Side-chain swaps in a minibinder against aminoglycoside phosphotransferase

An arginine on a loop stood out at this site on the aminoglycoside phosphotransferase from Actinomycetes, a surface otherwise made mostly of helices bearing tyrosines, a hydrophobic patch and scattered charges.

Target sequence: MGIIDWDFARPAPRLHDVAYALEYVAPFRDDAECLRWLRYPAPPDRRARVEDFRSACGLDSTVGLVDAVIARQQDNADLVRRLAEQGVEPQATWAADGLLSELGNRIDWSKSHRHLVE

Starting binder, 93 residues: SLKVSEKLIKFMEKEIRELEEIVENGGEDEGTREAINALLRFAFLYLNDSEEHTDNFVAEYAKRKGMPPPKKEKELLEVAKVMLEELKEKLAQ

In silico complex, binder last:
């Protein structure tokens, strides 16, 4: 471990789980996907939902969380790709149904809409 | 340690209600499952005083509460409701 204070210098499990929650609370995906897959009755007001989440968590800001959300999205897409290539279910079926393209779109959406949460 | 607040409780109640509606309307897919998993991990942050957790924490939590291992979205949401009740107990103390 050397001189690295893992409580302060590295993402703790808490940051990952907070980012994971924020990814789906906002959510970090386009309106078409929200209406189709999550069955939202109308496009979500992401700014309001992110503010409610921030307040519920007691956070002063979401700085650093957007990067953590994007990193989690990238890691998930990589994992789905690897498992699908190995024939592991349900990822193989999901990939055949277009999930990898959808995950890529979510990553692109998140990068393009940082201004909504920063 | 993260502190439980009334805002957290209200947030959890709203999120569980929204996810229940999605599941009732046939939203049992990757996105819904991931949203529920994210919520369970998030709630567990406030219940677990340790910085460590296992990937099986949901099954271990359910077992500790006398529940069968959850397999589907509706069962996972039942675990989330039990976690919410425990959070309410923490807030009351």
């Amino acid at each position: 471990m050397g001189i690295i204070d893992w409580d302060f210098a590295r993402p703790a499990p808490r940051l990952h789980d907070v980012a994971y929650a924020l990814e789906y609370v906002a959510p970090f995906r386009d309106d078409a996907e929200c209406l189709r897959w999550l069955r939202y009755p109308a496009p979500p007001d992401r700014r309001a939902r992110v503010e409610d989440f921030r307040s519920a968590c007691g956070l002063d800001s979401t700085v650093g969380l957007v990067d953590a959300v994007i990193a989690r999205q990238q890691d998930n897409a990589d994992l789905v790709r690897r498992l699908a290539e190995q024939g592991v279910e349900p990822q193989a079926t999901w990939a055949a149904d277009g999930l990898l393209s959808e995950l890529g779109n979510r990553i692109d959406w998140s990068k393009s809409h940082r201004h909504l949460v920063e | 340690s993260l502190k439980v607040s009334e805002k957290l409780i209200k947030f959890m109640e709203k999120e569980i209600r929204e996810l229940e509606e999605i599941v009732e309307n046939g939203g049992e897919d990757e996105g819904t499952r991931e949203a529920i998993n994210a919520l369970l991990r998030f709630a567990f942050l406030y219940l677990n005083d340790s910085e460590e957790h296992t990937d099986n924490f949901v099954a271990e939590y359910a077992k500790r509460k006398g529940m069968p291992p959850p397999k589907k979205e509706k069962e996972l949401l039942e675990v989330a409701k039990v976690m919410l009740e425990e959070l309410k107990e923490k807030l009351a103390q």

Every structure and binding effect here was computed, and none was measured.

On the binder's first helix, F11 lay against target V25, F53 and A56, while E15 and E18 paired with target R49. On the second, E34 hydrogen-bonded to target Y20, R41 paired with target D17, and F42 covered target A21, F53 and C57. Each design added two swaps to the baseline, meaning the best design so far.

The first design combined K14D and I22V in helix 1, and the pair was predicted to strongly disfavor binding. K14 had sat near the like charge of target R49, but aspartate found no stable partner. Valine still touched target L38 and added target R39, so the contacts did not explain so large a drop.

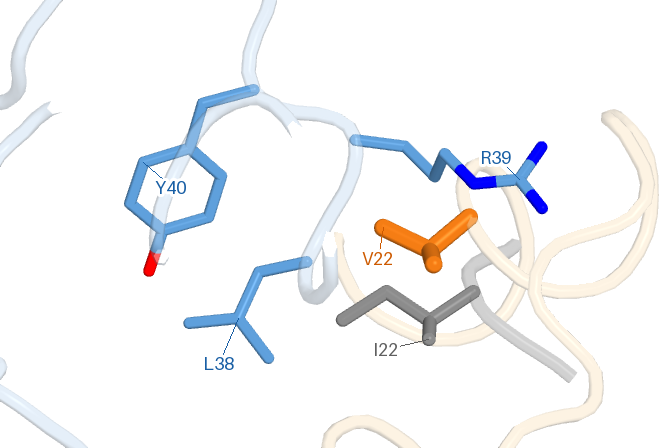
I22V, with the old side chain in gray, the new one in orange, and target L38, R39 and Y40 in blue. Throughout, dashed lines are the polar contacts of just the one model drawn; only those that persist from model to model count as bonds in the text.

Following G26E and R41N, predicted binding was reduced. The new loop glutamate formed a salt bridge with target R39, while the short, neutral asparagine kept target Y20 but lost the bridge to target D17. That loss may have outweighed the gain.

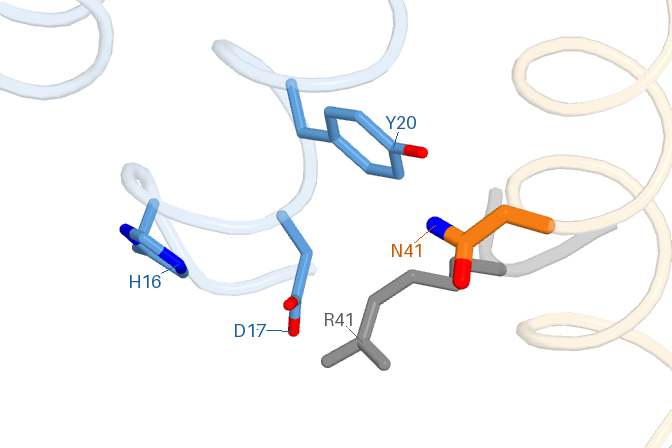
R41N with target H16, D17 and Y20.

E15R with G27P appeared beneficial to modelled binding. Position 15 traded its salt bridge with target R49 for a hydrogen bond to the backbone of target Y24, despite now sharing R49's charge. The loop proline only grazed target R39. Elsewhere, binder K14 paired with target D52, and binder I22 moved from target L38 to R39. Either swap could have been responsible, and both entered the baseline.

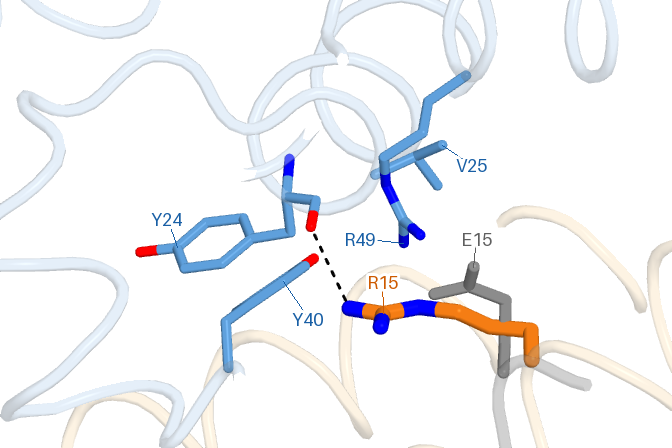
E15R with target Y24, V25, Y40 and R49.

Taken together, E30Y and A38L in helix 2 were predicted to weaken binding sharply. Tyrosine lost the glutamate's faint contact with target W94. Leucine reached target Y24 as well as Y20, but the binder shifted and its R15 and N37 lost their hydrogen bonds, suggesting too much bulk against the tyrosines.

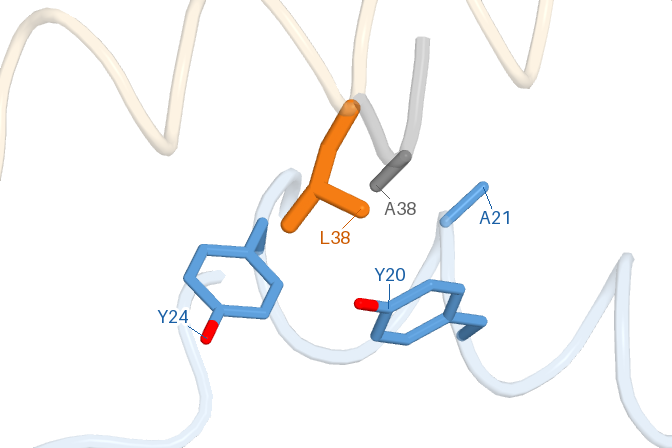
A38L with target Y20, A21 and Y24.

After A35S and F57A, computed binding was enhanced. Serine rested against target Y24 as alanine had, and position 57 in helix 3 had no lasting target contact in either form. Binder G26 and T32 gained hydrogen bonds to target R39, so the benefit may have been indirect. Both swaps were carried forward.

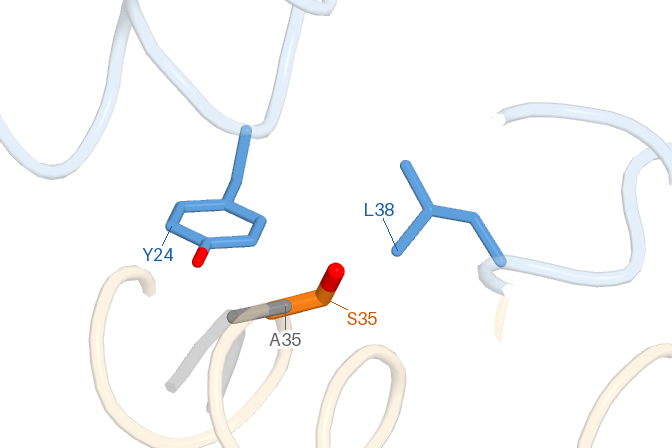
A35S with target Y24 and L38.

R15H with R41F appeared detrimental to predicted binding. Histidine touched target V25 instead of bonding to the target Y24 backbone, and phenylalanine kept target Y20 but could not pair with target D17. The binder shifted, and the rings seemed poor substitutes for arginine's long polar reach.

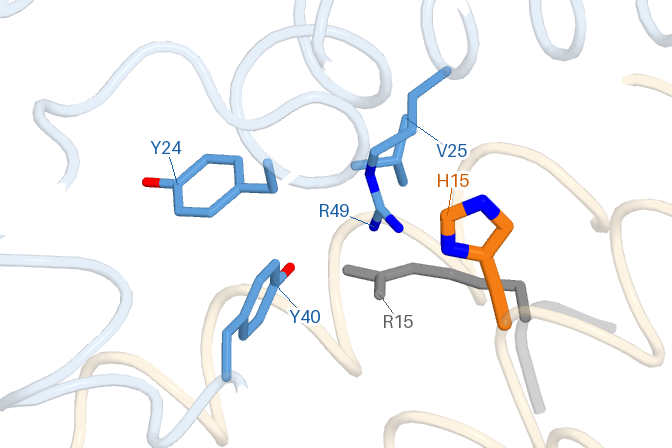
R15H with target Y24, V25, Y40 and R49.

As a pair, E18Q and E51R strongly disfavored binding in the model. Glutamine gave up the salt bridge to target R49. Loop position 51 lost its light contact with target R14, which an arginine would tend to repel. The binder moved, and its K14 also parted from target D52.

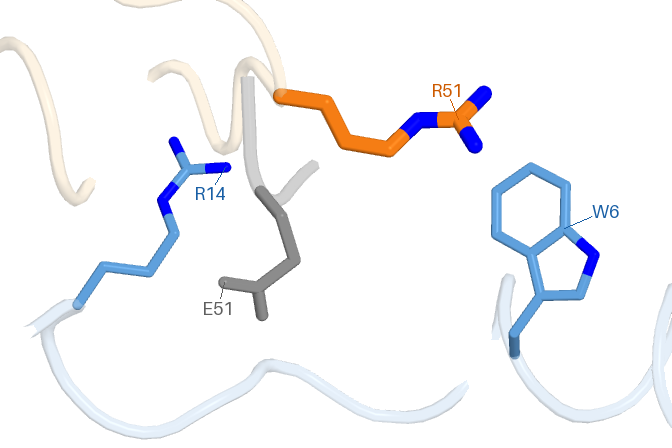
E51R with target W6 and R14, the old binder laid onto the new pose.

Following F42I and L45F in helix 2, predicted binding fell steeply. Isoleucine kept target A21 but no longer reached target F53 or C57. Position 45 left target W6, R14 and D17 for P13 as the binder shifted. Both positions stayed hydrophobic, so shape probably mattered.

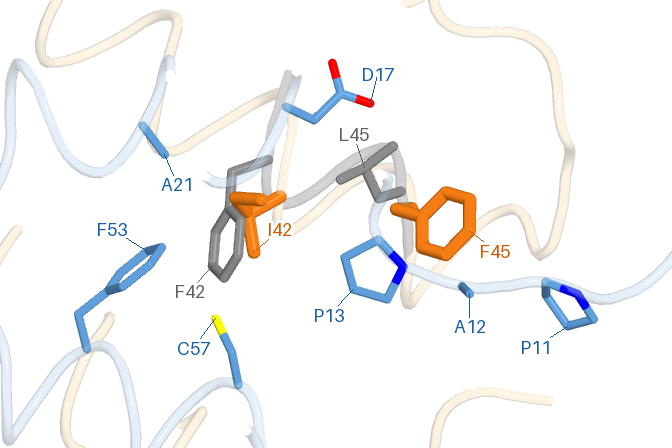
F42I and L45F with target P13, D17, A21, F53 and C57.

L45W with E51W appeared highly detrimental to modelled binding. Of the leucine's partners, tryptophan retained only target R14, and the tryptophan at 51 merely brushed target D17. As with phenylalanine, a ring at 45 seemed to fit less well than leucine.

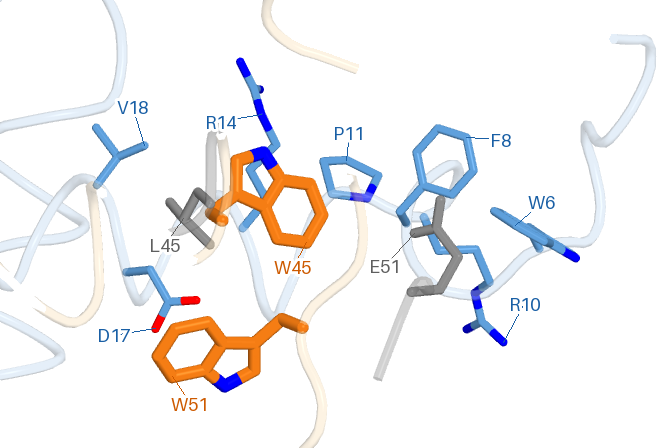
L45W and E51W with target W6, R14, D17 and V18.

Together, R15L and N48I were predicted to cost a great deal of binding. Leucine could not hydrogen-bond to the target Y24 backbone and found no other partner, while loop position 48 had none before or after. The binder shifted and loosened around target R39. Losing R15 was the likelier cause.

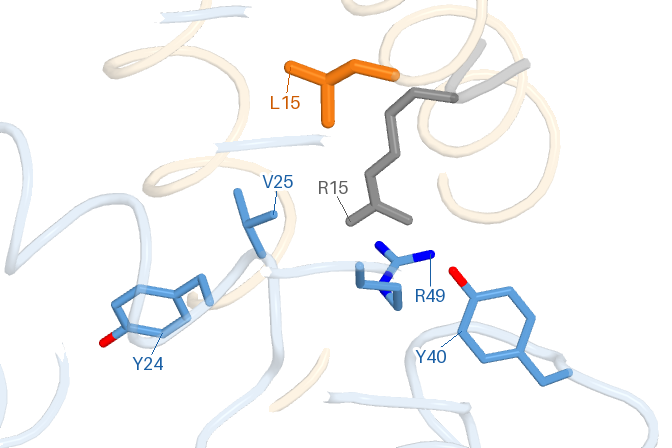
R15L with target Y24, V25, Y40 and R49.

After Y46F and E73Q, computed binding was essentially unaltered, and the baseline stayed. Y46 had only skimmed target W6, A56 and C57, and phenylalanine still skimmed C57. Glutamine removed helix 4's salt bridge to target R39, and the binder's backbone bonds to that arginine went too. Those R39 contacts were apparently dispensable here.

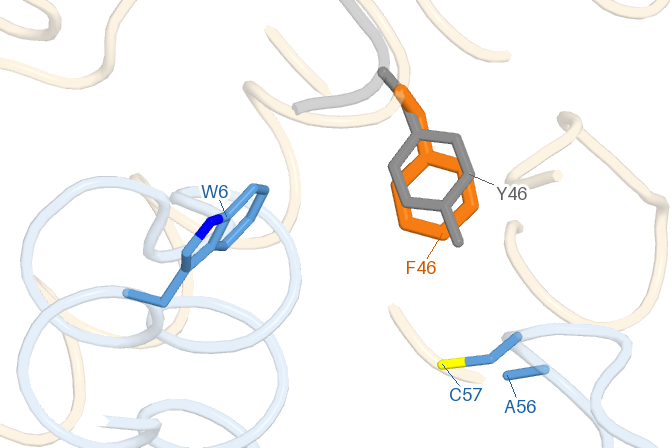
Y46F with target W6, A56 and C57.

E34A with E51M appeared harmful to predicted binding. Alanine stayed against target Y24 but could not hydrogen-bond to target Y20, and binder N37 lost its bond there too. Methionine exchanged a marginal contact with target R14 for one with target D17. The tyrosine's loss of polar partners offered a plausible explanation.

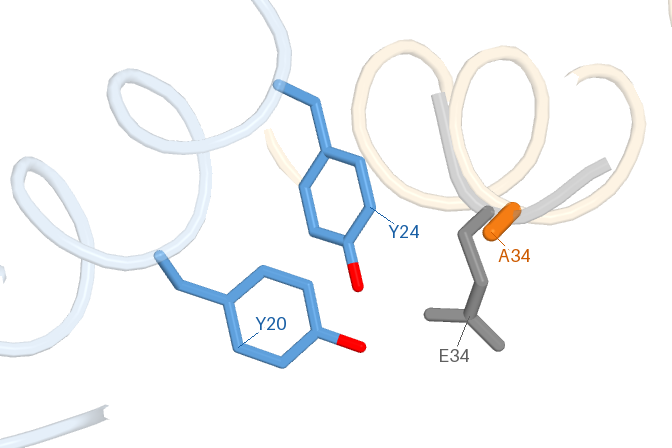
E34A with target Y20 and Y24.

Taken together, A38G and N48T appeared binding-neutral in the model and were not kept. Alanine had nestled against target Y20 and Y24, whereas glycine only grazed target Y20 and A21. Position 48 still lacked a stable partner. Less bulk at 38 seemed tolerable.

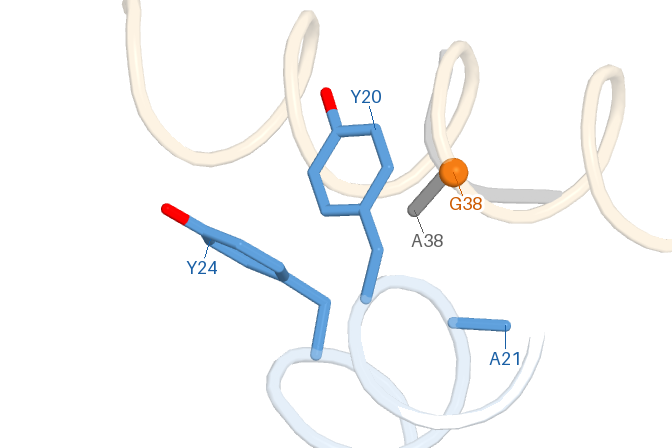
A38G with target Y20, A21 and Y24.

Following R15S and E51L, predicted binding was greatly reduced. Serine lost the bond to the target Y24 backbone, presumably being too short, and leucine brushed target D17 in place of R14. Binder E34 and N37 also let go of target Y20, so the disruption reached both main helices.

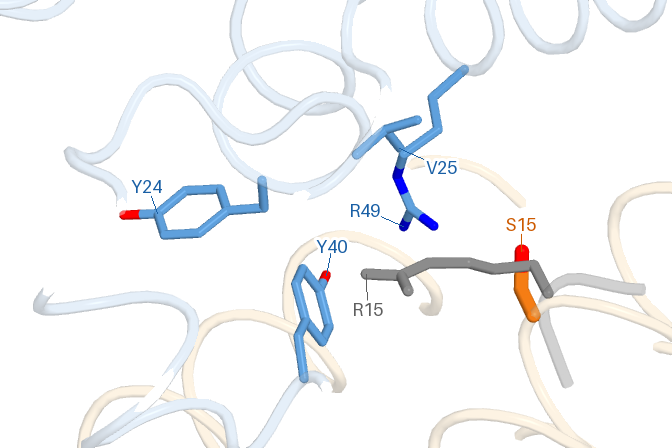
R15S with target Y24, V25, Y40 and R49.

K7Y with E51F appeared unfavorable for modelled binding. Lysine had leaned on target S55, while tyrosine spread across target V25, D52, F53, A56 and C57, and position 51 lost touch with target R14. The binder docked differently, perhaps because the tyrosine competed for the patch its F11 and F42 had covered.

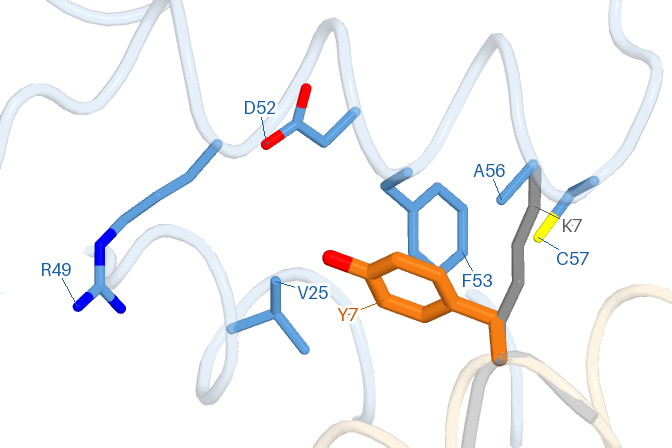
K7Y with target V25, D52, F53, A56 and C57, the old binder laid onto the new pose.

In combination, E34M and S35M were predicted to disfavor binding. Both methionines lay against target Y24, and M35 also reached target Y40. However, binder positions 34 and 37 lost their hydrogen bonds to target Y20, as did R15 to target Y24. Extra nonpolar contact apparently did not compensate.

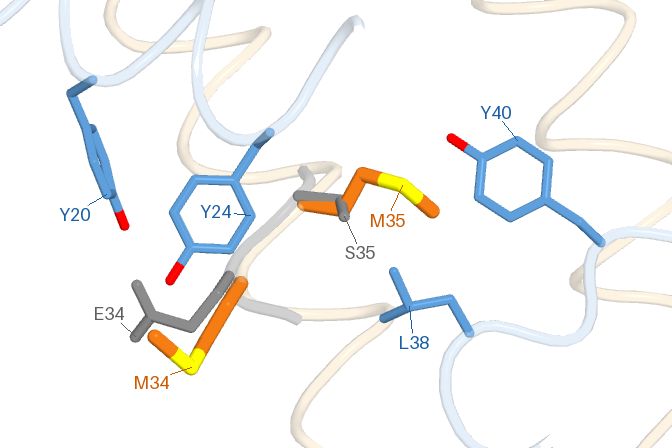
E34M and S35M with target Y20, Y24, L38 and Y40.

After E18Y and A38F, computed binding dropped sharply. The binder took a different pose, with position 18 leaving target R49 for R39 and P41, and position 38 touching target Y24 and L38 but no longer Y20. A lost salt bridge and crowding at 38 could each have contributed.

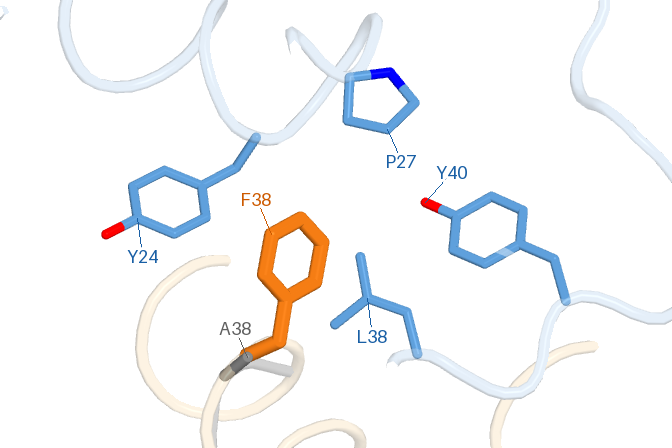
A38F with target Y24, L38 and Y40, the old binder laid onto the new pose.

L2H with A38G appeared detrimental to predicted binding. Near the binder's N terminus, leucine had rested on target W6, whereas histidine scarcely reached target R14. Glycine again thinned the contact with the target tyrosines. Since A38G had been tolerated alongside N48T, L2H was the likelier cause.

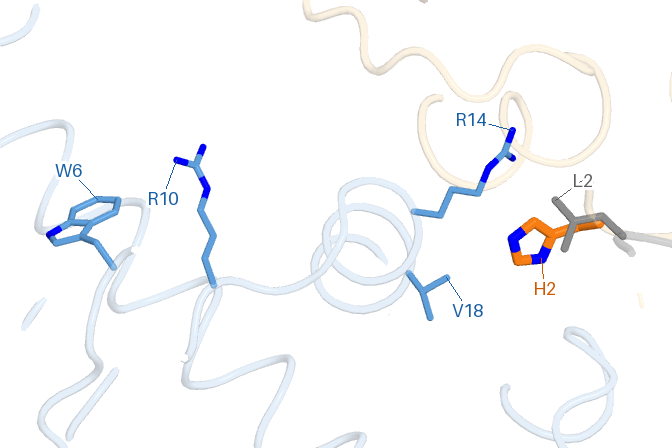
L2H with target W6, R10, R14 and V18.

As a pair, D29E and E51Q disfavored binding in the model. The longer loop acid kept its salt bridge to target R39, and glutamine stayed in faint contact with target R14 while also grazing P13. Still, the binder shifted, losing backbone bonds to target R39 and its contact with target S55. The swapped residues' own contacts did not explain why.

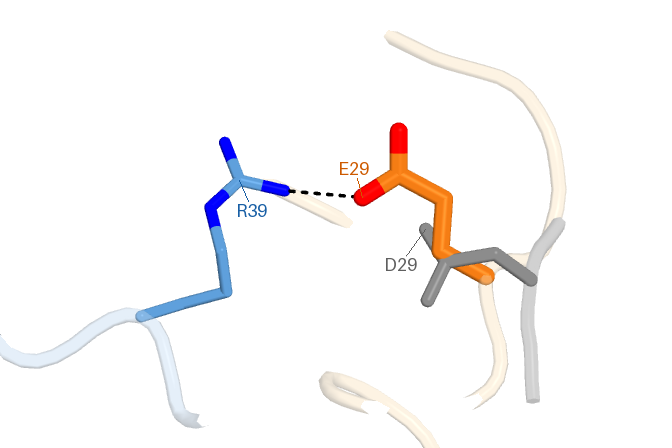
D29E with target R39, the old binder laid onto the new pose.

The best design overall carried E15R, G27P, A35S and F57A. It was predicted to bind far better than the start, with a confidently modelled interface.

Final sequence: SLKVSEKLIKFMEKRIRELEEIVENGPEDEGTRESINALLRFAFLYLNDSEEHTDNAVAEYAKRKGMPPPKKEKELLEVAKVMLEELKEKLAQ

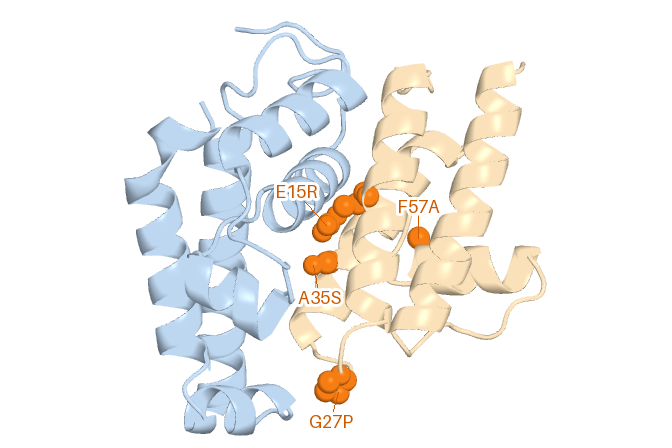
The final complex, with the target in pale blue, the binder in pale orange and the side chains changed from the start as orange spheres.

The predictions favored a hydrophobic center, with binder F11 and F42 around target F53, L45 against target W6, R14 and D17, and L2 on target W6. Facing target Y20 and Y24, they favored small residues: serine at 35, and alanine or possibly glycine at 38. Around this they favored specific polar partners, namely R15 for the target Y24 backbone, E18 for target R49, K14 for target D52, E34 and N37 for target Y20, and R41 for target D17. The loop between the first two helices gathered around target R39, though some of those bonds could go at no predicted cost.

Because swaps came in pairs, these preferences remained inferences. The predictions argued against bulk at 38, aromatic rings at 7 or 45, a smaller residue at 42, and replacing R15, E18, E34 or R41. Every design that replaced binder E51 also fared worse, although its slight contact gave no clear reason and the accompanying swaps may have been responsible.